The target is the ribosomal RNA methyltransferase FtsJ domain-containing protein from Verrucomicrobiota.

Target sequence: MRYIHGAVGSAYVPKLLGLYERELNQYIEQACALHFPLIVDIGAAEGYYAVGLARRNPHGRVIAFEMEERGRAALKQMAQLNEVTQRVDVRGKCELEDLQCALTGADRSLVVCDVEGYEEDLLEPKAIPALARAHLLVEMHDFIRPGITEVITKRFTATHHIQRIWQEPRNRSDMPYRTLGTTLLPGRYLDWAVSEWRPVRMSWLWIEPHDSNGAST

Starting minibinder: GFEERLEKVKENFQKKYRELAKDFRDYLKKNGPKDKKKIYEYQKAFRSLYTDALEEVEEEAEEEAEEEEQ

The two are predicted to dock like this:
Amino acid sequence: MRYIHGAVGSAYVPKLLGLYERELNQYIEQACALHFPLIVDIGAAEGYYAVGLARRNPHGRVIAFEMEERGRAALKQMAQLNEVTQRVDVRGKCELEDLQCALTGADRSLVVCDVEGYEEDLLEPKAIPALARAHLLVEMHDFIRPGITEVITKRFTATHHIQRIWQEPRNRSDMPYRTLGTTLLPGRYLDWAVSEWRPVRMSWLWIEPHDSNGAST
Amino acid sequence: GFEERLEKVKENFQKKYRELAKDFRDYLKKNGPKDKKKIYEYQKAFRSLYTDALEEVEEEAEEEAEEEEQ
């Protein structure tokens, strides 16, 4: 994946799917193996997930919502650089109607969502019935919006299986600097450092519909 | 040096993050989540905080790379 430099909300170092937020790698691989015809990335920023997943799913479509103009511009450049422009539909702010409309076009979809606490206002199956058949990967922001994980969990537990993924501590052996020295990868090191600057332990929810794979015994 | 400058950027980010998070929590406690425009303003503020920190880190990294080339 080719990565633009200096994009809004992005690290200096090229982000490759699988290097950033590595706790999610097994779930990203599971999602790619499901061959979703539609992926919706809400809070897409420069397109780490939107473009990375578009490359991994050559027969799927990605709709990417990003509220900031600089982010949308960077996302379009990222899609062009990675030759997925025709499969990544860049849109602005995502409201309830926008998400329902985006999801209605497919019988299977993945929603990736990171919107700084707006998940509580957006991810509501009663208002967006199409969410009942979606897979979701959602970053949880309990520190800034207390109780949000419980709220989201309660909304989906009747129709979905839910797994919570906790951020794991980073240590110096997790940093790439020891093999190539600092001159090769200062930006990659800095991306790791910024992602570990959150003053709280972060988590994500992996949310799967009960019917996502026929019954096994 | 470079590590000291990054540590200062990190400390400033963490301070601002905690302050904004407390402000938002206090707002929700007093007013609830009904005013979607206000919730949107907080979302935008958190997004800007991350973006500002990343830009500062990128500026420091570019300066360090230029110094290493000389």

All structures here are computed, as is every verdict on whether binding rises, falls or holds; nothing is measured.

## Variant 1: F24Y

How does F24Y, in the binder's first helix, look for binding?

Result: Poor; predicted binding deteriorates. F24 rests against the target's I144 and R145, while tyrosine keeps only I144. The binder shifts, gaining a salt bridge to target E95 but losing packing elsewhere on both helices. The added hydroxyl may be hard to accommodate here.

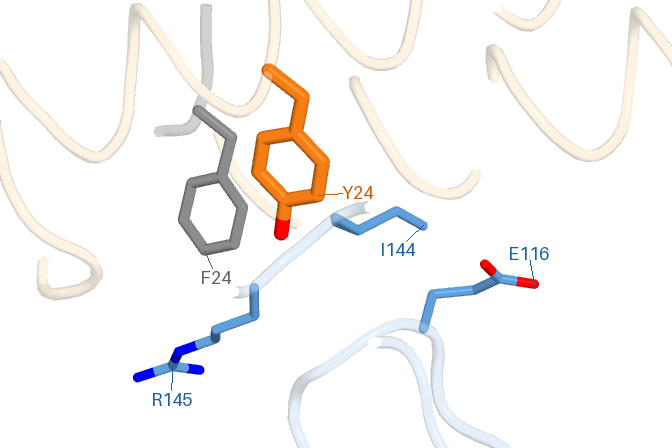
F24Y beside target E116, I144 and R145, with the old side chain gray, the new one orange and target residues blue. Dashes in these pictures mark polar contacts in a single prediction; the text follows the consensus of the predictions, so the two can differ.

## Variant 2: K36H

What does K36H, in the second helix, do to binding?

Result: It impairs modelled binding. K36 forms a salt bridge with target D121. Histidine, shorter and mostly neutral, merely touches it. A new hydrogen bond from binder Y50 to target R198 apparently cannot compensate.

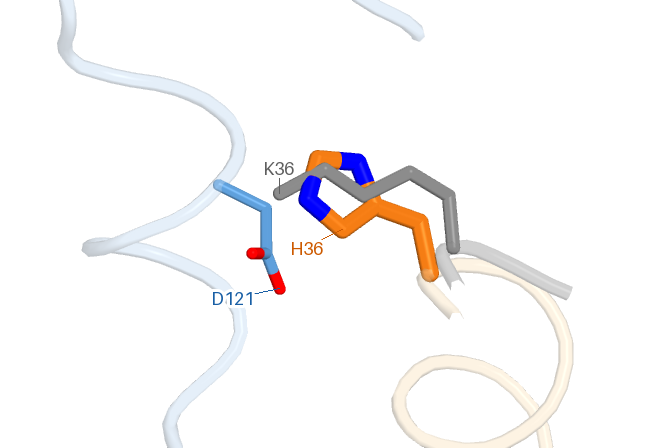
K36H beside target D121.

## Variant 3: E68A

Is the binder's E68A variant better, worse or a tie?

Result: A predicted tie. Neither side chain makes a lasting target contact from the end of the second helix. The starting design remains the baseline.

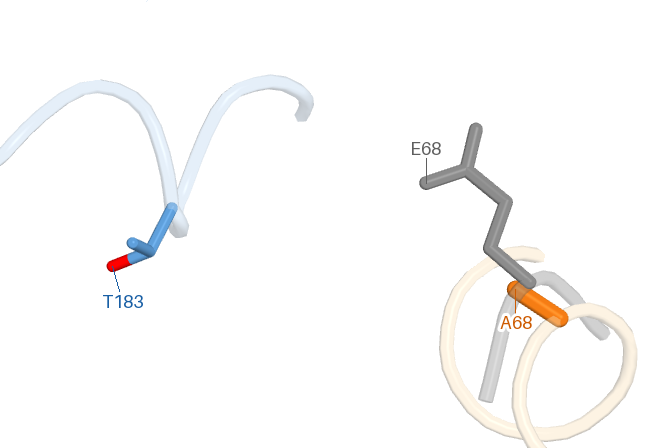
Binder E68A with target T183.

## Variant 4: F13I, I39P, E55D, E58D

If we make these substitutions together, do we lose affinity?

Result: Yes, predicted affinity falls sharply, and no reliable bound structure emerges. In the baseline, F13 lies against target W197, I39 meets Y118, and E55 pairs with R70; E58 has no stable partner. Proline could disrupt the second helix, but no substitution can be singled out.

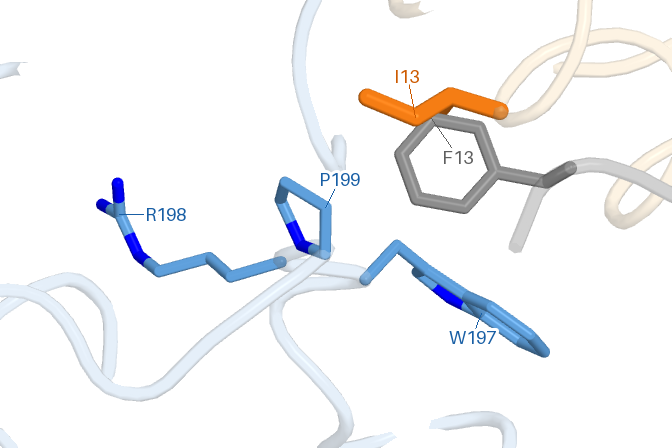
F13I near target W197, R198 and P199.

## Variant 5: V9N, F13N, Y17R, E58K

Is this variant predicted to bind the target more strongly?

Result: No, it appears to bind far more weakly, and its placement is uncertain. Binder V9 and F13 normally cover target W197, while Y17 meets F143, I144 and P199. Putting polar or charged groups against these greasy loop residues is a plausible cause, though the individual effects are unknown.

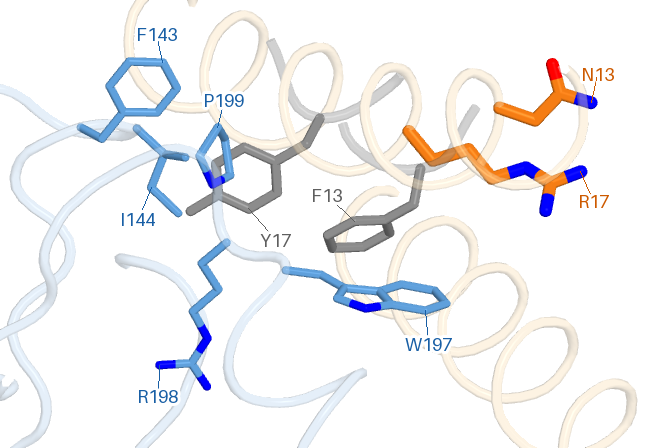
Y17R and F13N laid onto the baseline's pose, near target F143, I144, W197, R198 and P199.

## Variant 6: R18Y

How does R18Y, in the first helix, look for binding?

Result: Poor; computed binding weakens. Arginine leans on target P199, whereas tyrosine turns to F143, and binder Q43 loses touch with target V115. The new aromatic pairing seems not to repay those losses.

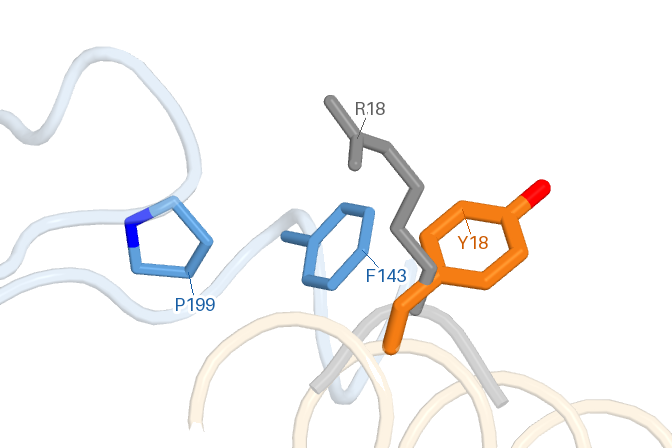
R18Y beside target F143 and P199.

## Variant 7: Y40L

What does Y40L, in the second helix, do to binding?

Result: It enhances predicted binding. Tyrosine touches target M67 and K93; leucine keeps M67 and trades K93 for E95 and Y118. Binder I39 and R47 also gain packing, against target D121 and E66 respectively. A compact hydrophobic side chain probably settles more easily between M67 and Y118. This variant becomes the baseline.

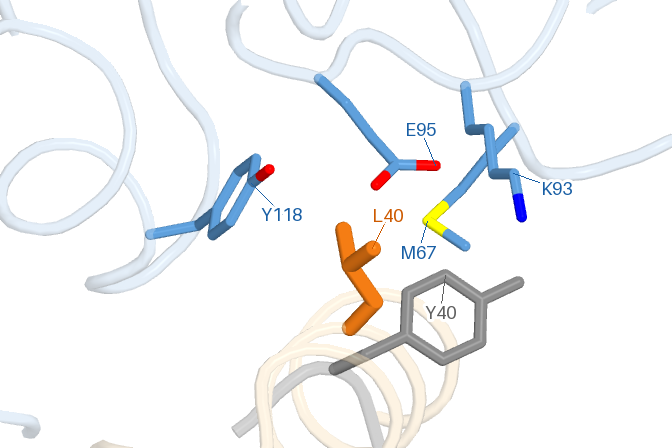
Y40L among target M67, K93, E95 and Y118.

## Variant 8: L6F, Y17H, R47H, T51E

Is this combination better, worse or a tie?

Result: Far worse in the prediction, with no dependable binding pose. Baseline R47 forms salt bridges with target E66 and E116 and hydrogen bonds to the G43 and D114 backbones, a network histidine is unlikely to reproduce. However, L6 (against target L190), Y17 (against F143 and its neighbours) and T51 (against R70) change too, so the cause stays open.

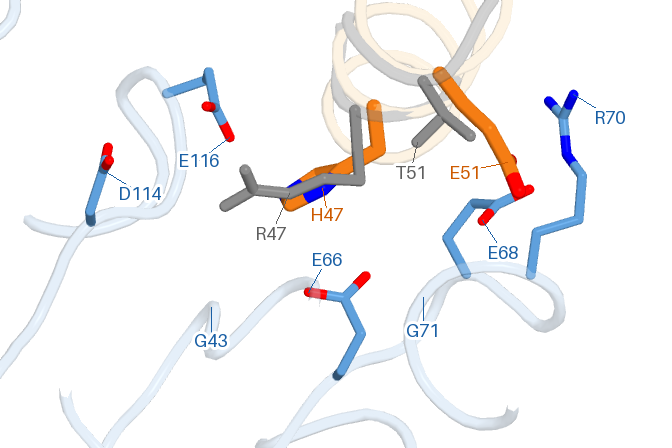
R47H and T51E laid onto the baseline's pose, near target G43, E66, E68, R70, D114 and E116.

## Variant 9: K10Y, Y17M, L40A, E58Q

Do these substitutions cost us affinity?

Result: Yes, expected affinity drops steeply, and the complex cannot be modelled with confidence. The variant alters K10 against target W197, removes the Y17 ring from beside F143 and I144, and trims L40 beside M67 and Y118. It also changes E58, which touches target A11 in this baseline. Any of these could contribute.

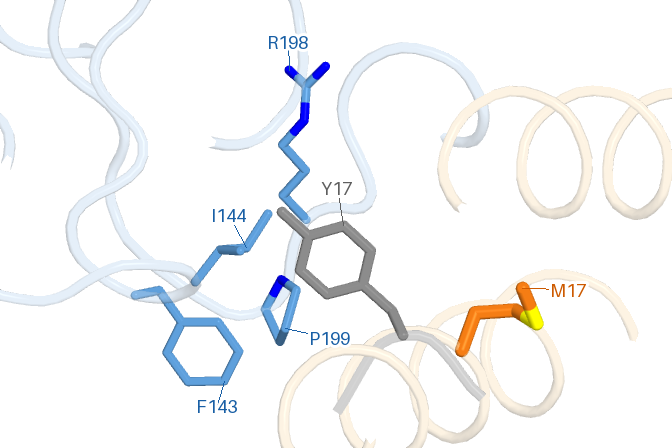
Y17M laid onto the baseline's pose, near target F143, I144, R198 and P199.

## Variant 10: F13M

Is the F13M variant predicted to bind more strongly?

Result: No, it appears to bind more weakly. Methionine leaves target W197 for V194, and the binder moves. Along the first helix, Y17 and R18 lose target P199, and A21 loses I144. An aromatic ring against W197 seems to position this helix in a way that a flexible hydrophobic chain cannot.

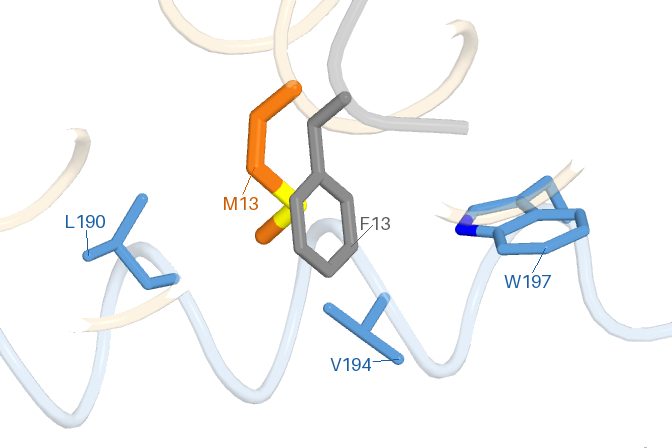
F13M near target L190, V194 and W197.

## Variant 11: K10E

How does K10E, in the first helix, look for binding?

Result: Very poor; predicted binding deteriorates greatly, leaving no trustworthy pose. Lysine lies against target W197, and its long, positively tipped chain suits an electron-rich ring. Glutamate is shorter and negative, which may explain the loss, though the contacts alone do not account for its size.

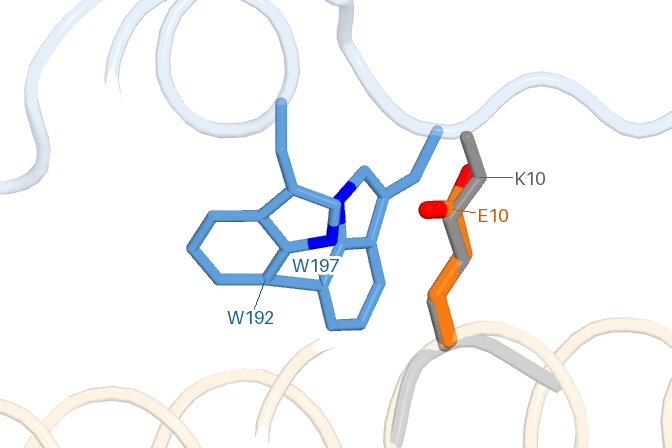
K10E near target W192 and W197.

## Variant 12: V57M

What does V57M, in the second helix, do to binding?

Result: It leaves computed binding about the same. Valine only grazes target D191 and W197, while methionine reaches L190, A193 and W197. The contacts do not explain why this fuller packing brings no gain. V57 stays.

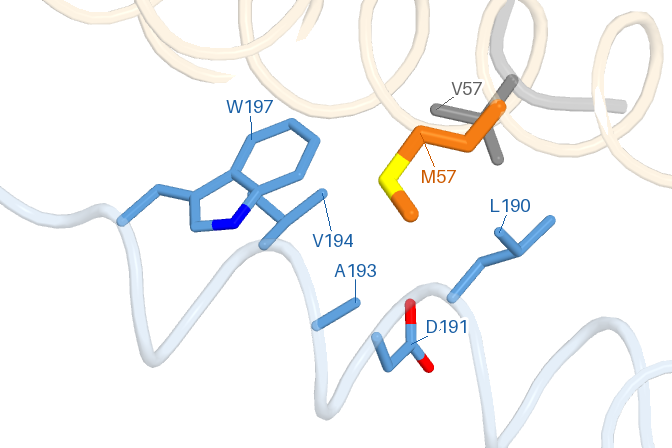
V57M near target L190, D191, A193, V194 and W197.

## Variant 13: Q14L

Is Q14L, in the first helix, better, worse or a tie?

Result: A tie, by prediction. Glutamine's hydrogen bond to the target's W197 backbone gives way to leucine packing along W197, R198 and P199. Elsewhere, binder Y50 gains a hydrogen bond to target E46, while R47 loses its bond to D114. The trades may cancel, and Q14 stays.

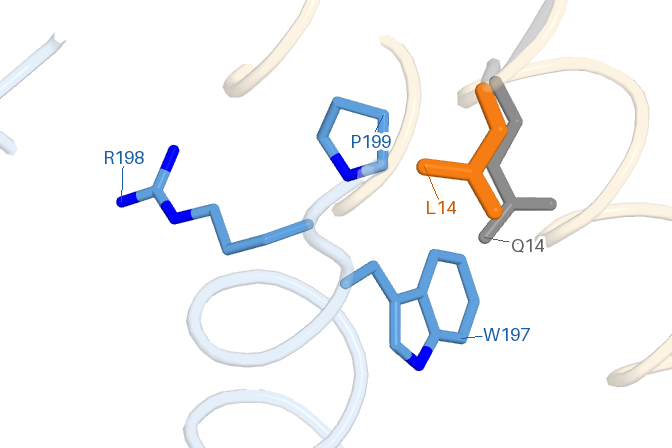
Q14L beside target W197, R198 and P199.

## Variant 14: V9S

If we make V9S in the first helix, do we lose affinity?

Result: No, modelled affinity is kept. Serine still touches target W197, and binder F13 picks up R198. This position apparently does not need a hydrophobic side chain. With no clear gain, V9 stays.

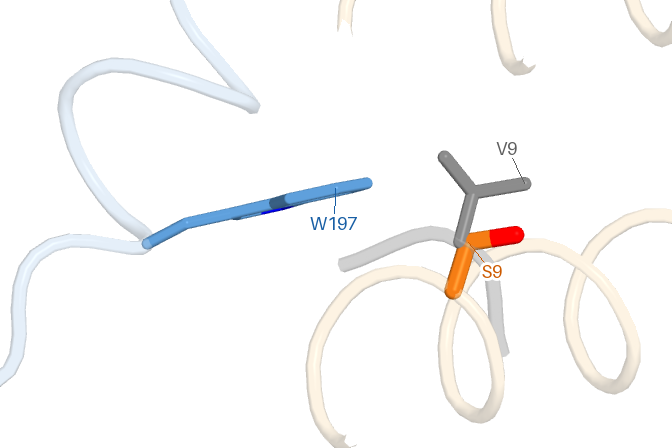
V9S beside target W197.

## Variant 15: T51F

Is T51F, in the second helix, predicted to bind more strongly?

Result: Yes, it appears to. Threonine reaches only target R70, whereas phenylalanine spreads across A45, E66, E68, R70 and G71. Binder Q43 also gains a hydrogen bond to the target's V115 backbone, though L40 and R47 give up some packing. The ring probably fills space that threonine leaves open. T51F joins Y40L in the baseline.

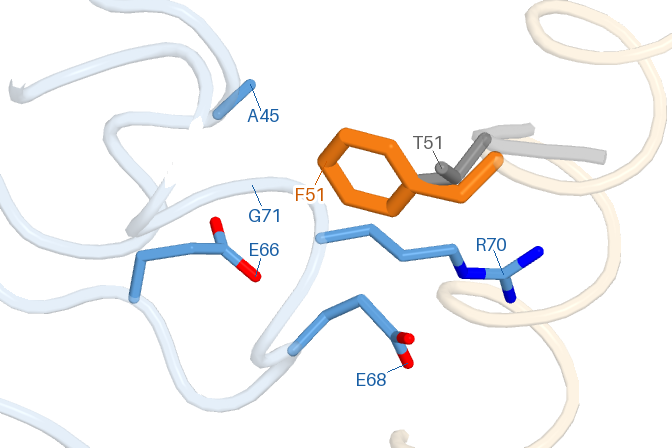
T51F against target A45, E66, E68, R70 and G71.

## Variant 16: F13Y, I39L, K44L, L54K

How do these substitutions look for binding?

Result: Promising; predicted binding improves. Y13 keeps an aromatic ring on target W197, and L39 stays on Y118. L44 retains lysine's contact with target M67 and adds E68. K54 gives up leucine's packing on target D191 and V194 and only brushes E46. No substitution can take the credit alone, and all four enter the baseline.

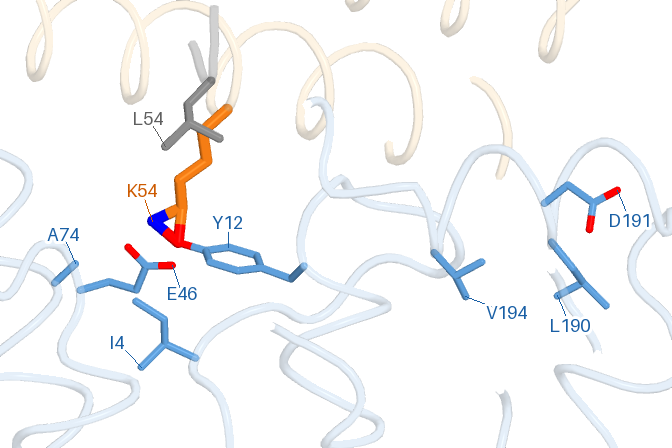
L54K with nearby target residues, including E46, L190, D191 and V194.

## Variant 17: Y50N

What does Y50N, in the second helix, do to binding?

Result: It severely impairs predicted binding, and the binder has no convincing placement. Baseline Y50 both lies against target E46 and hydrogen bonds to it. Asparagine can form hydrogen bonds too, but probably lacks the reach and surface to do both jobs. Y50 stays.

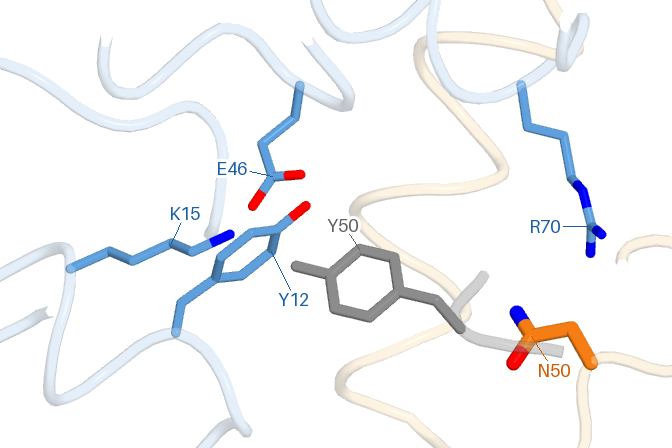
Y50N laid onto the baseline's pose, near target Y12, K15, E46 and R70.

## What this target wants

The best design is variant 16, carrying F13Y, I39L, Y40L, K44L, T51F and L54K. It has a confidently modelled interface and is predicted to bind far better than the start.

Final sequence: GFEERLEKVKENYQKKYRELAKDFRDYLKKNGPKDKKKLLEYQLAFRSLYFDAKEEVEEEAEEEAEEEEQ

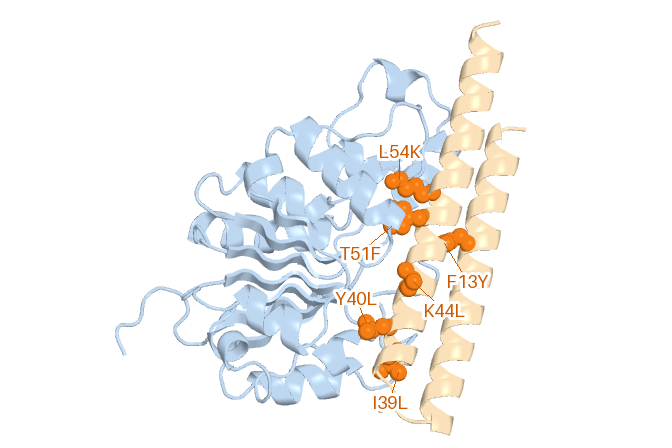
The final complex, with the target pale blue, the binder pale orange and side chains that differ from the start as orange spheres.

On the binder's first helix, the predictions favor lysine at 10 and an aromatic ring at 13, both against target W197. They prefer F24 to tyrosine beside target I144 and R145, and R18 to tyrosine as well. Y17 covers target F143, I144 and P199; every variant replacing it fares badly, although it never changes alone.

On the second helix, they favor a positive K36 for target D121, leucine at 40 between M67 and Y118, tyrosine at 50 for E46, and phenylalanine at 51 beside R70 and G71. Binder R47 pairs with target E66 and E116 and looks worth keeping, though it too is never tested alone.

Binder positions 9, 14, 57 and 68 tolerate their single substitutions, and extra contact alone does not guarantee a gain. The predictions argue against an acid at 10, losing the ring at 13 or 50, and giving up the salt bridge at 36.